# Minibinder variants against demethylrebeccamycin-D-glucose O-methyltransferase

Target, bacterial demethylrebeccamycin-D-glucose O-methyltransferase: MLDLCDAVSYHFLRRCFPGKRQVSNSRGAHLTGYPERLKNIIGDRRWQSLKSQMVVDFGCGHGDGAIHLASEGFTNVAGIDIRECVLDDARQRAVEAGFADRCHFATSLPETRADVVISMDAFEHFADPAGVLQSMSNLLDPGGQVIVSFGPTWYHPRGGHLFAPFPWAHLVFSESALCQWRRDFRDDGAMRFAEVDGGLNQMTIARFERIVEDSPFKVEWMIARPIDAVRWLHHRWTREFLTSIVDCVLVKR

Starting binder: MTKNEKIYYKLLNFFKYMQKLMKFYADDPDDEEIKQFKFNPEEFKEFFKELKEKGLVGILVHKFL

The two are predicted to dock like this:
Amino acid sequence: MLDLCDAVSYHFLRRCFPGKRQVSNSRGAHLTGYPERLKNIIGDRRWQSLKSQMVVDFGCGHGDGAIHLASEGFTNVAGIDIRECVLDDARQRAVEAGFADRCHFATSLPETRADVVISMDAFEHFADPAGVLQSMSNLLDPGGQVIVSFGPTWYHPRGGHLFAPFPWAHLVFSESALCQWRRDFRDDGAMRFAEVDGGLNQMTIARFERIVEDSPFKVEWMIARPIDAVRWLHHRWTREFLTSIVDCVLVKR
Amino acid sequence: MTKNEKIYYKLLNFFKYMQKLMKFYADDPDDEEIKQFKFNPEEFKEFFKELKEKGLVGILVHKFL
């Protein structure tokens, strides 16, 4: 099944970088920056005006972001994700937090139901990013906005997410070896990066730009935000490796 | 120091240093994704020792037979 190089890589990874079963508490990671990042992207005035509008969190996962918006006073938040099991968890968490009347979770929504769509920390995980943009477009009227923030992208030191126990490990080891190693501590049975729970689409900044170019949206603005520690090295030739987050506002034509 | 001992310490220090750098590449140092993998230097020592003594194929024999 694995060749010799992959077998040795797997053996090394499982011994020297053992993964913890259910080690990721994605709730904690998502909670620490979501409202501030969104507010910084759109500004205080737009932030306040959104609280009474129909806001769709596309790629909501377990609902951390949507529930946080509700706790900040947002009255109409809908979370969309294709994975019903994470939506069940999100609904339960919204009830436990006291926001079930403000946060609703579904795999889809009717056309033109959204005033604004947000996609926070999700775009690098979509199996069909172009199809997702089409789905977002269907939720909006012309002139409607999508607020996007995602990262790290594939060539970032952590672009492999759970496949990168050290910087660029996901570029050093084969997909086969990394997936075999991941199966020691995750139960989704993934044989490919795209098969992990939530997905991993190996998104790059250039690929994102091309996908948006071919979409029903135009870019109002886009910022590739540098890794703070090395911001002086960040420019157009290094952005694929040294960008921590891509922030973007899209407008439906 | 022998050639193999020099290589071992360079690789050991590389992995320790690279894992510490994960925090600098994350704008949030409390990111749980960063914390879930911890380099095991004792297992690295044993892996390198076994590699030296048994070779690439020898390491795998116990795991696949």

All structures and binding effects were predicted from modelled interfaces, and none was measured.

## Trial 1: valine in place of Phe44

Phe44, in the binder's third helix, packed against the target's Phe12 and Cys16. With valine there, computed binding went down. Val44 kept Cys16 but lost Phe12, probably because the short side chain could not reach it. The starting design remained the parent sequence.

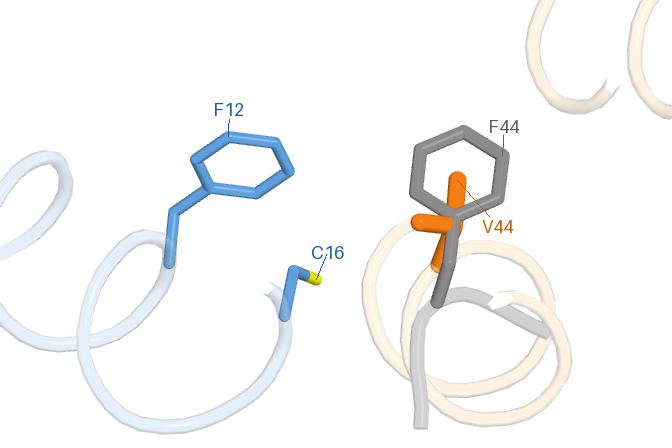
Valine in place of Phe44 near target Phe12 and Cys16, with the old side chain gray, the new one orange and target residues blue. Only one of the repeated predictions is pictured each time, with dashes for its possible hydrogen bonds; the text follows the consensus of the predictions, so the two can differ.

## Trial 2: tyrosine in place of Asn40, asparagine in place of Leu60

The binder's loop residue Asn40 touched target Cys16 and shared a backbone hydrogen bond with it. Leu60, in the fourth helix, lay against target Leu4, Ala7 and Val8. Computed binding stayed about level, and neither replacement was kept. Tyr40 preserved the backbone bond and met target Pro18, while Asn60 had no steady partner. Both changes may have been tolerated, or their effects may have cancelled.

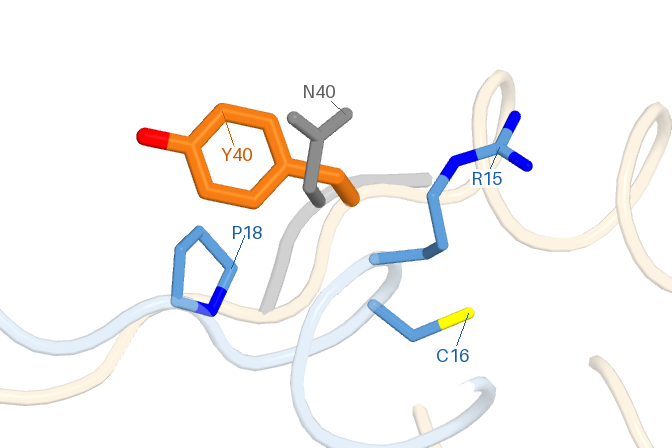
Tyrosine in place of Asn40, with target Arg15, Cys16 and Pro18.

## Trial 3: lysine in place of Tyr17

Tyr17, in the binder's first helix, had no steady contact with the target. Lysine was predicted to stabilize the complex greatly, and this variant became the parent sequence. Lys17 had no steady partner either, so direct contacts did not explain the gain. Elsewhere, binder Leu51 met target Val8, and binder Leu56 and Ile59 moved onto target Leu4, suggesting an indirect effect on how the helices sat.

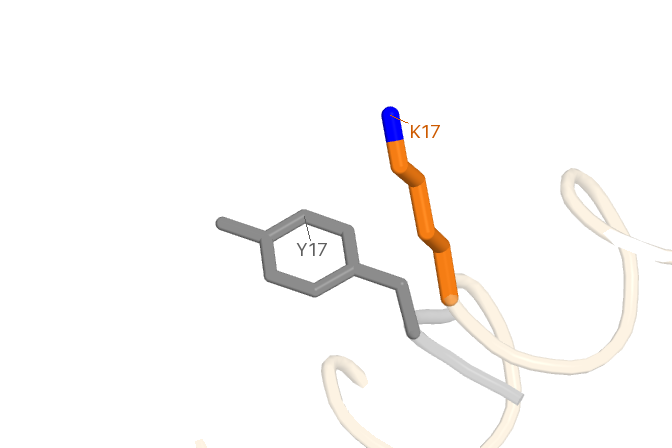
Lysine in place of Tyr17, with no target residue near enough to draw.

## Trial 4: alanine in place of Phe44, tyrosine in place of Phe47

Both of these third-helix binder rings touched target Phe12, with Phe44 also reaching Cys16 and Phe47 reaching His11. The variant was predicted to bind far more weakly, and its position on the target was too uncertain to assign contacts. Removing a ring and adding a hydroxyl may each have disturbed the nonpolar packing around Phe12.

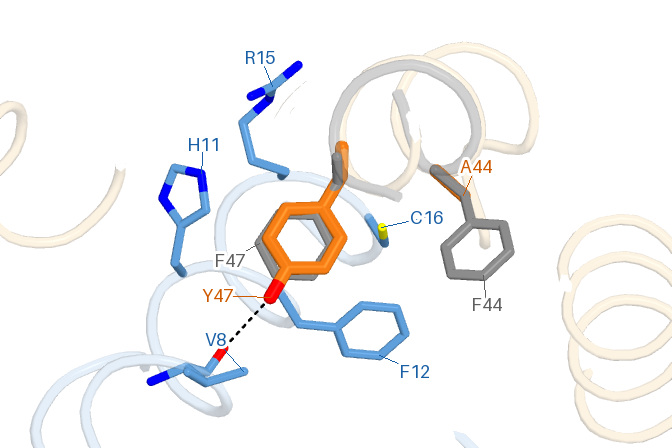
Alanine in place of Phe44 and tyrosine in place of Phe47, with target Val8, His11, Phe12, Arg15 and Cys16.

## Trial 5: phenylalanine in place of Met22, methionine in place of Phe37

Met22, in the binder's first helix, rested on target Arg158, Phe166 and Pro167. The loop residue Phe37 sat among target Gly19, Leu162, Pro165, Trp181 and Phe185. Computed binding fell sharply. Phe22 kept the same partners, whereas Met37 lost Gly19 and Phe185. Poorer filling of that pocket was a plausible cause, though the replacements were not separated.

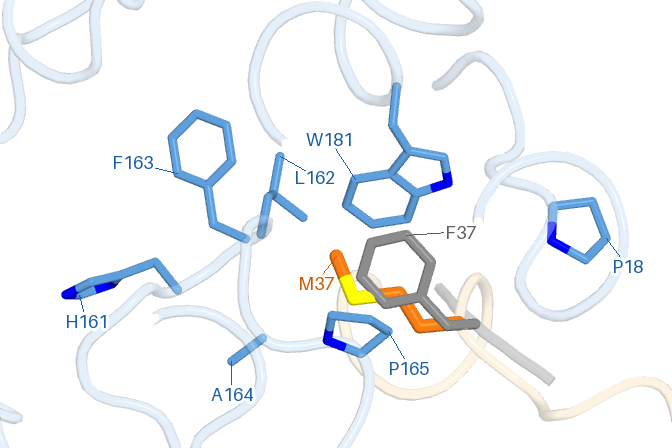
Methionine in place of Phe37, with target residues including Leu162, Pro165 and Trp181.

## Trial 6: lysine in place of Glu43

Glu43, in the binder's third helix, formed a salt bridge with target Arg15. Reversing the charge was predicted to destabilize the complex severely. Lys43 still lay against Arg15, but the bridge passed to binder Glu46, which apparently could not make up for placing two positive groups together.

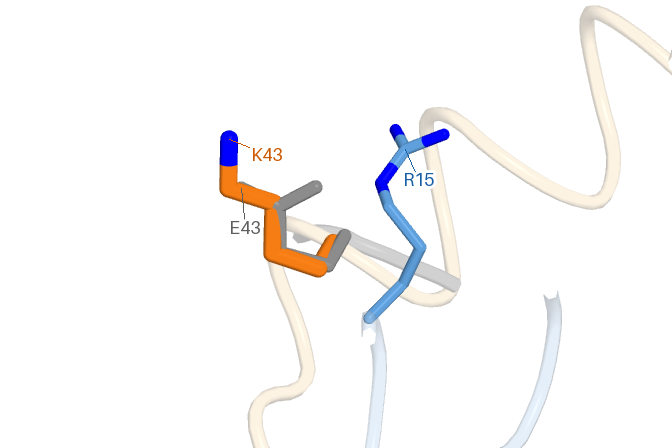
Lysine in place of Glu43, beside target Arg15.

## Trial 7: threonine in place of Phe44

In the parent sequence, the binder's Phe44 still spanned target Phe12 and Cys16. The threonine variant was predicted to bind much more weakly. Like valine, Thr44 reached only Cys16. The shared loss suggested that this position needed enough nonpolar bulk to cover Phe12.

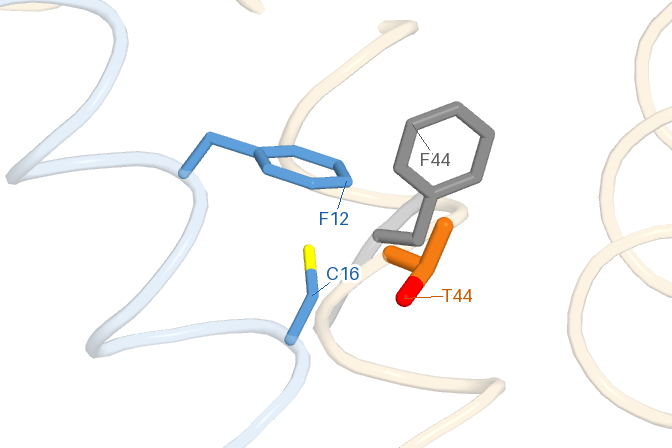
Threonine in place of Phe44, with target Phe12 and Cys16.

## Trial 8: arginine in place of Glu33, serine in place of Glu43

Glu33, in the binder's second helix, made a salt bridge to target Arg158, hydrogen-bonded to His161 and touched Leu162. Glu43 paired with target Arg15. Computed binding dropped steeply. Arg33 brought a positive charge close to Arg158 and lost His161, while Ser43 bonded only to the backbone of Arg15. Both broken salt bridges may have contributed.

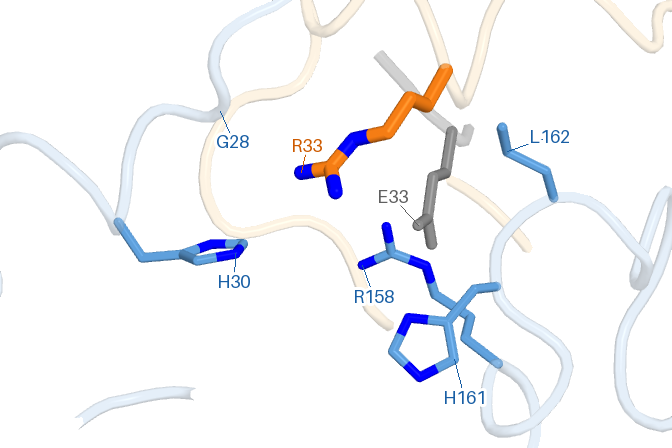
Arginine in place of Glu33, with target residues including Arg158, His161 and Leu162.

## Trial 9: glutamate in place of Tyr25, leucine in place of Phe39

Tyr25, in the binder's first helix, contacted target Pro157, Pro167 and Ile227, and the loop residue Phe39 covered target Cys16 and Phe17. Together the replacements were predicted to destabilize the complex greatly. No reliable binding arrangement emerged. A charge on a nonpolar patch could have been costly, as could the smaller side chain at 39.

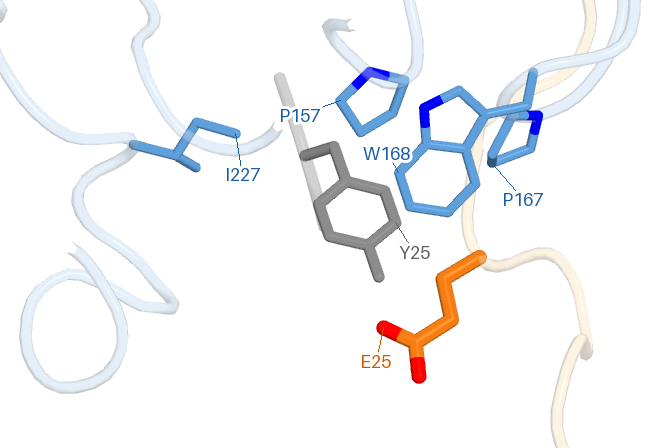
Glutamate in place of Tyr25, laid onto the earlier design's pose, with target Pro157, Pro167, Trp168 and Ile227.

## Trial 10: phenylalanine in place of Lys17

The binder's Lys17 made no lasting contact with the target. Phenylalanine sent computed binding down by a wide margin. It also lacked a steady partner, and binder Leu51 and Leu56 lost the contacts gained in trial 3. Lysine had now outperformed both aromatic residues, perhaps by suiting the binder's own surface or fold, but the interface offered no direct explanation.

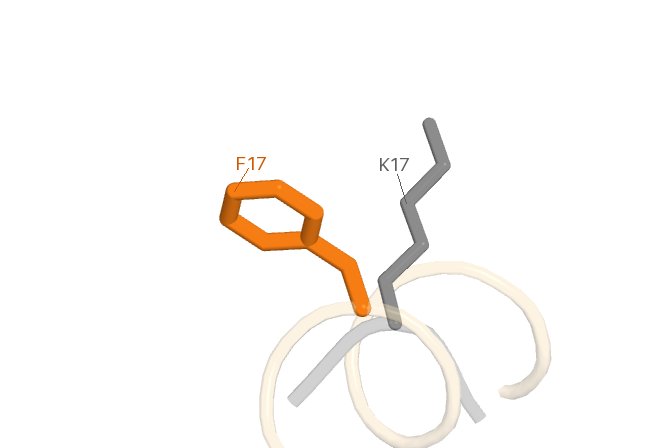
Phenylalanine in place of Lys17, with no target residue within drawing range.

## Trial 11: glutamate in place of Asp27

Asp27, in the loop after the binder's first helix, only grazed target Ser244. The longer acid was predicted to bind more weakly. Glu27 touched Ser244 and hydrogen-bonded to it, so the local contacts did not account for the decline. Distant losses, including binder Lys63 leaving target Val172, may have outweighed that bond.

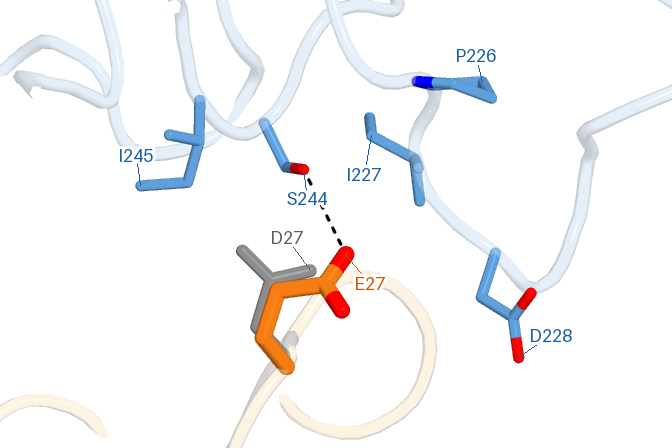
Glutamate in place of Asp27, with target residues including Ile227, Asp228 and Ser244.

## Trial 12: glutamate in place of Leu51, leucine in place of Phe64

Leu51, in the binder's third helix, touched target Val8, while Phe64, in the fourth, lay against target Phe166, Val172 and Phe173. Computed binding went down. Both new side chains merely brushed those partners. A charge at 51 and a smaller residue at 64 probably suited these hydrophobic surfaces less well, though their shares were unknown.

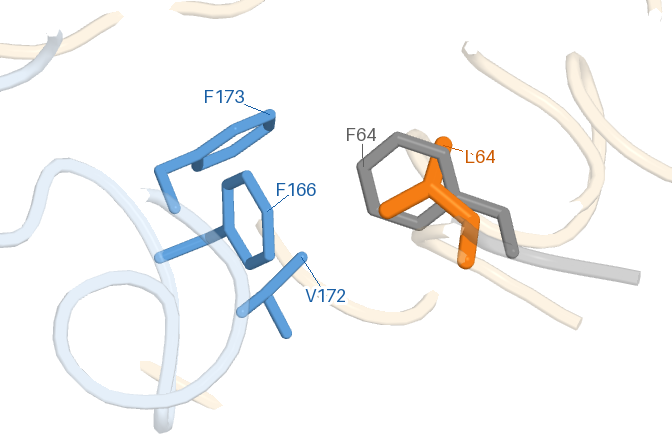
Leucine in place of Phe64, with target Phe166, Val172 and Phe173.

## Trial 13: tyrosine in place of Met22, leucine in place of Tyr25

On the binder's first helix, Met22 touched target Arg158, Phe166 and Pro167, and Tyr25 touched target Pro157, Pro167 and Ile227. The pair was predicted to bind more tightly and was carried into the new parent sequence.

Tyr22 kept the methionine's partners, added target Pro165 and hydrogen-bonded to the backbone of target Ala164. Leu25 exchanged Pro167 for target Val230, while binder Leu21 took up Pro167. A larger residue at 22 and a smaller one at 25 may have fitted this proline-rich surface better, but neither could be credited alone.

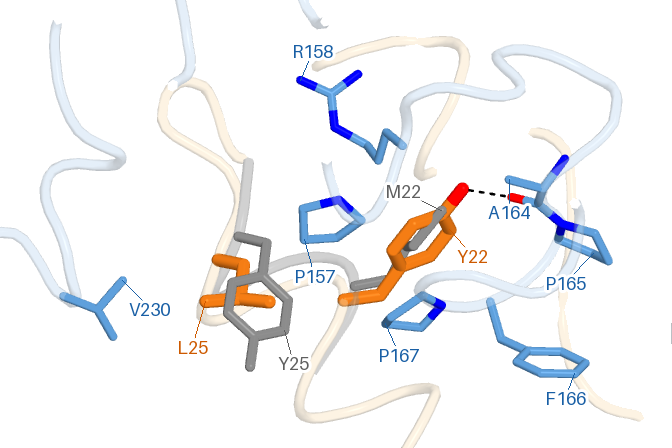
Tyrosine in place of Met22 and leucine in place of Tyr25, with target Pro157, Arg158, Ala164 through Pro167, and Val230.

## Trial 14: valine in place of Phe37, histidine in place of Phe39

In the binder's central loop, Phe37 filled the pocket that included target Leu162, Trp181 and Phe185, and Phe39 lay on target Cys16 and Phe17. A large drop in computed binding followed, and the binder could not be placed with confidence. Making one residue smaller and the other more polar plausibly undermined the loop's hydrophobic anchoring.

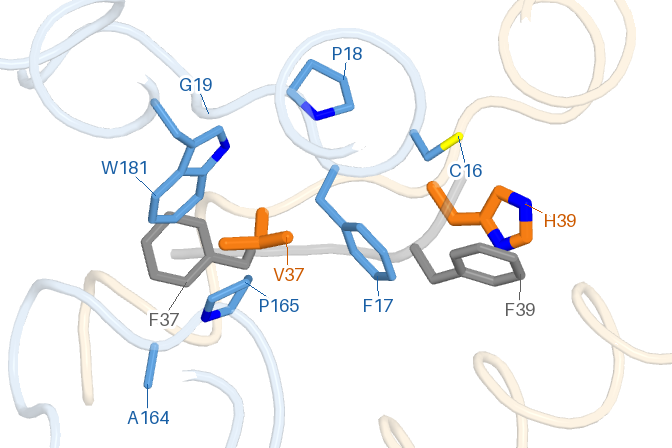
Valine in place of Phe37 and histidine in place of Phe39, with target residues including Cys16, Phe17, Pro165 and Trp181.

## Trial 15: isoleucine in place of Phe37

The binder's Phe37 contacted target Gly19, Leu162, Pro165, Trp181 and Phe185. Isoleucine alone was predicted to destabilize the complex substantially. It gained target Phe17 but lost Gly19 and Leu162, and binder Lys35 and Gln36 lost hydrogen bonds to target Lys20. Consistent with the methionine and valine variants, the pocket seemed to prefer a broad, flat ring.

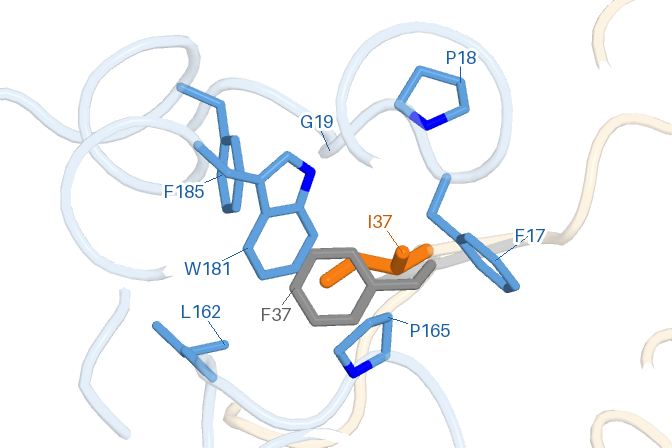
Isoleucine in place of Phe37, with target residues including Gly19, Leu162, Trp181 and Phe185.

## Trial 16: phenylalanine in place of Met18, tyrosine in place of Glu43

Met18, in the binder's first helix, packed against target Phe166 and Pro167, and Glu43 bridged to target Arg15. Much weaker binding was predicted for this variant. Phe18 lost Pro167, while Tyr43 touched Arg15 and target Pro18 without a salt bridge. The missing negative charge fitted the earlier results at 43, although the ring at 18 may also have hurt.

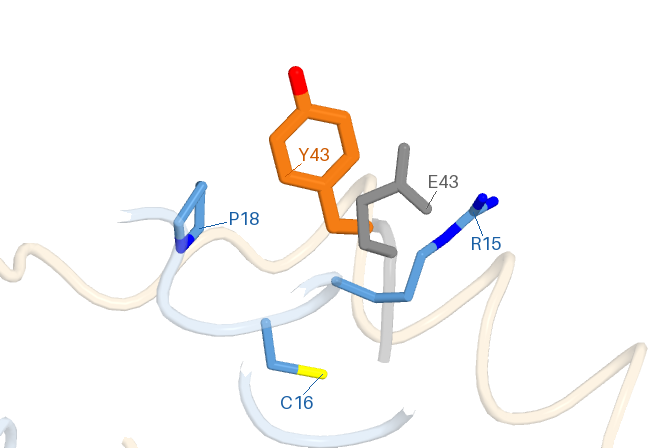
Tyrosine in place of Glu43, with target Arg15, Cys16 and Pro18.

## Trial 17: arginine in place of Lys38, tryptophan in place of Phe47

The binder's loop residue Lys38 skimmed target Cys16, Phe17 and Pro18, while Phe47 packed against target His11, Phe12 and Arg15. Computed binding went far down. Arg38 stayed just as peripheral, but Trp47 traded His11 and Arg15 for target Val8. The larger ring may have fitted poorly, though it was not tried alone.

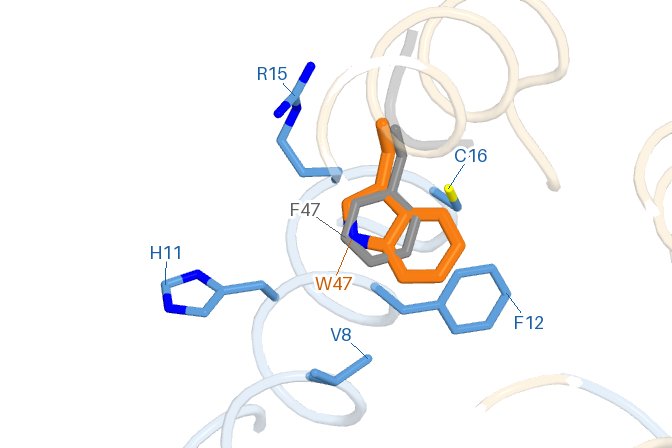
Tryptophan in place of Phe47, with target Val8, His11, Phe12, Arg15 and Cys16.

## Trial 18: tyrosine in place of Phe15

Phe15, in the binder's first helix, nestled among target Phe12, Phe17 and Phe166. Adding a hydroxyl was predicted to destabilize the complex greatly. Tyr15 retained only Phe17, and binder Met18 lost Phe166. The aromatic cluster probably had neither room nor a hydrogen-bond partner for the polar group.

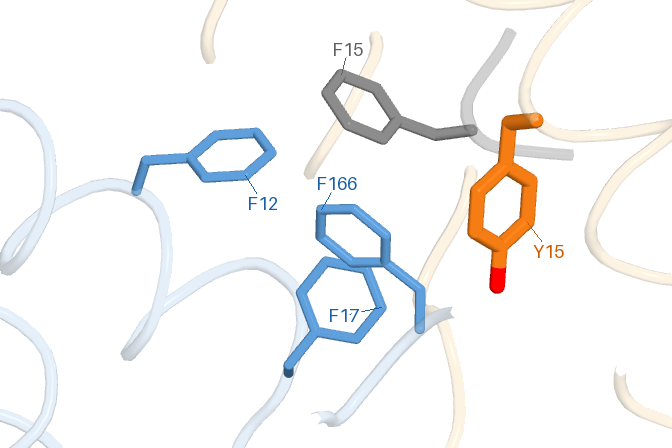
Tyrosine in place of Phe15, with target Phe12, Phe17 and Phe166.

## The resulting design and the target's preferences

The best design came from trial 13 and carried Lys17, Tyr22 and Leu25. It had a confidently modelled interface and was predicted to bind far more tightly than the starting binder.

Final binder: MTKNEKIYYKLLNFFKKMQKLYKFLADDPDDEEIKQFKFNPEEFKEFFKELKEKGLVGILVHKFL

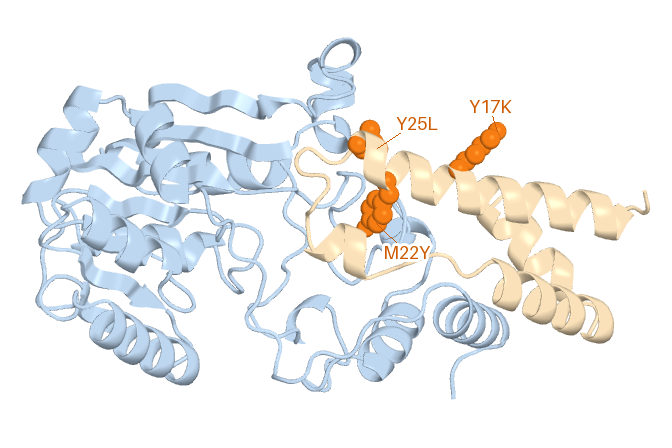
The whole final complex, with the target pale blue, the binder pale orange and the side chains changed from the start as orange spheres.

The predictions favored a phenylalanine-rich binding face. Single replacements supported binder Phe15 in the target's aromatic cluster, Phe37 in the pocket by target Trp181 and Phe185, and Phe44 over target Phe12. Binder Met18, Phe39, Phe47, Leu51 and Phe64 also appeared worth keeping, although they were changed only in paired replacements.

Binder Tyr22 and Leu25 were favored together along the target surface around Pro157 and Pro167. Acidic residues suited the target's arginines, most clearly binder Glu43 opposite Arg15 and, less certainly, Glu33 opposite Arg158. Away from direct contact, binder position 17 did better with lysine than with either ring tried.

The predictions argued against shrinking the aromatic anchors, adding a hydroxyl at binder position 15, lengthening binder Asp27, or facing the target's arginines with positive charge.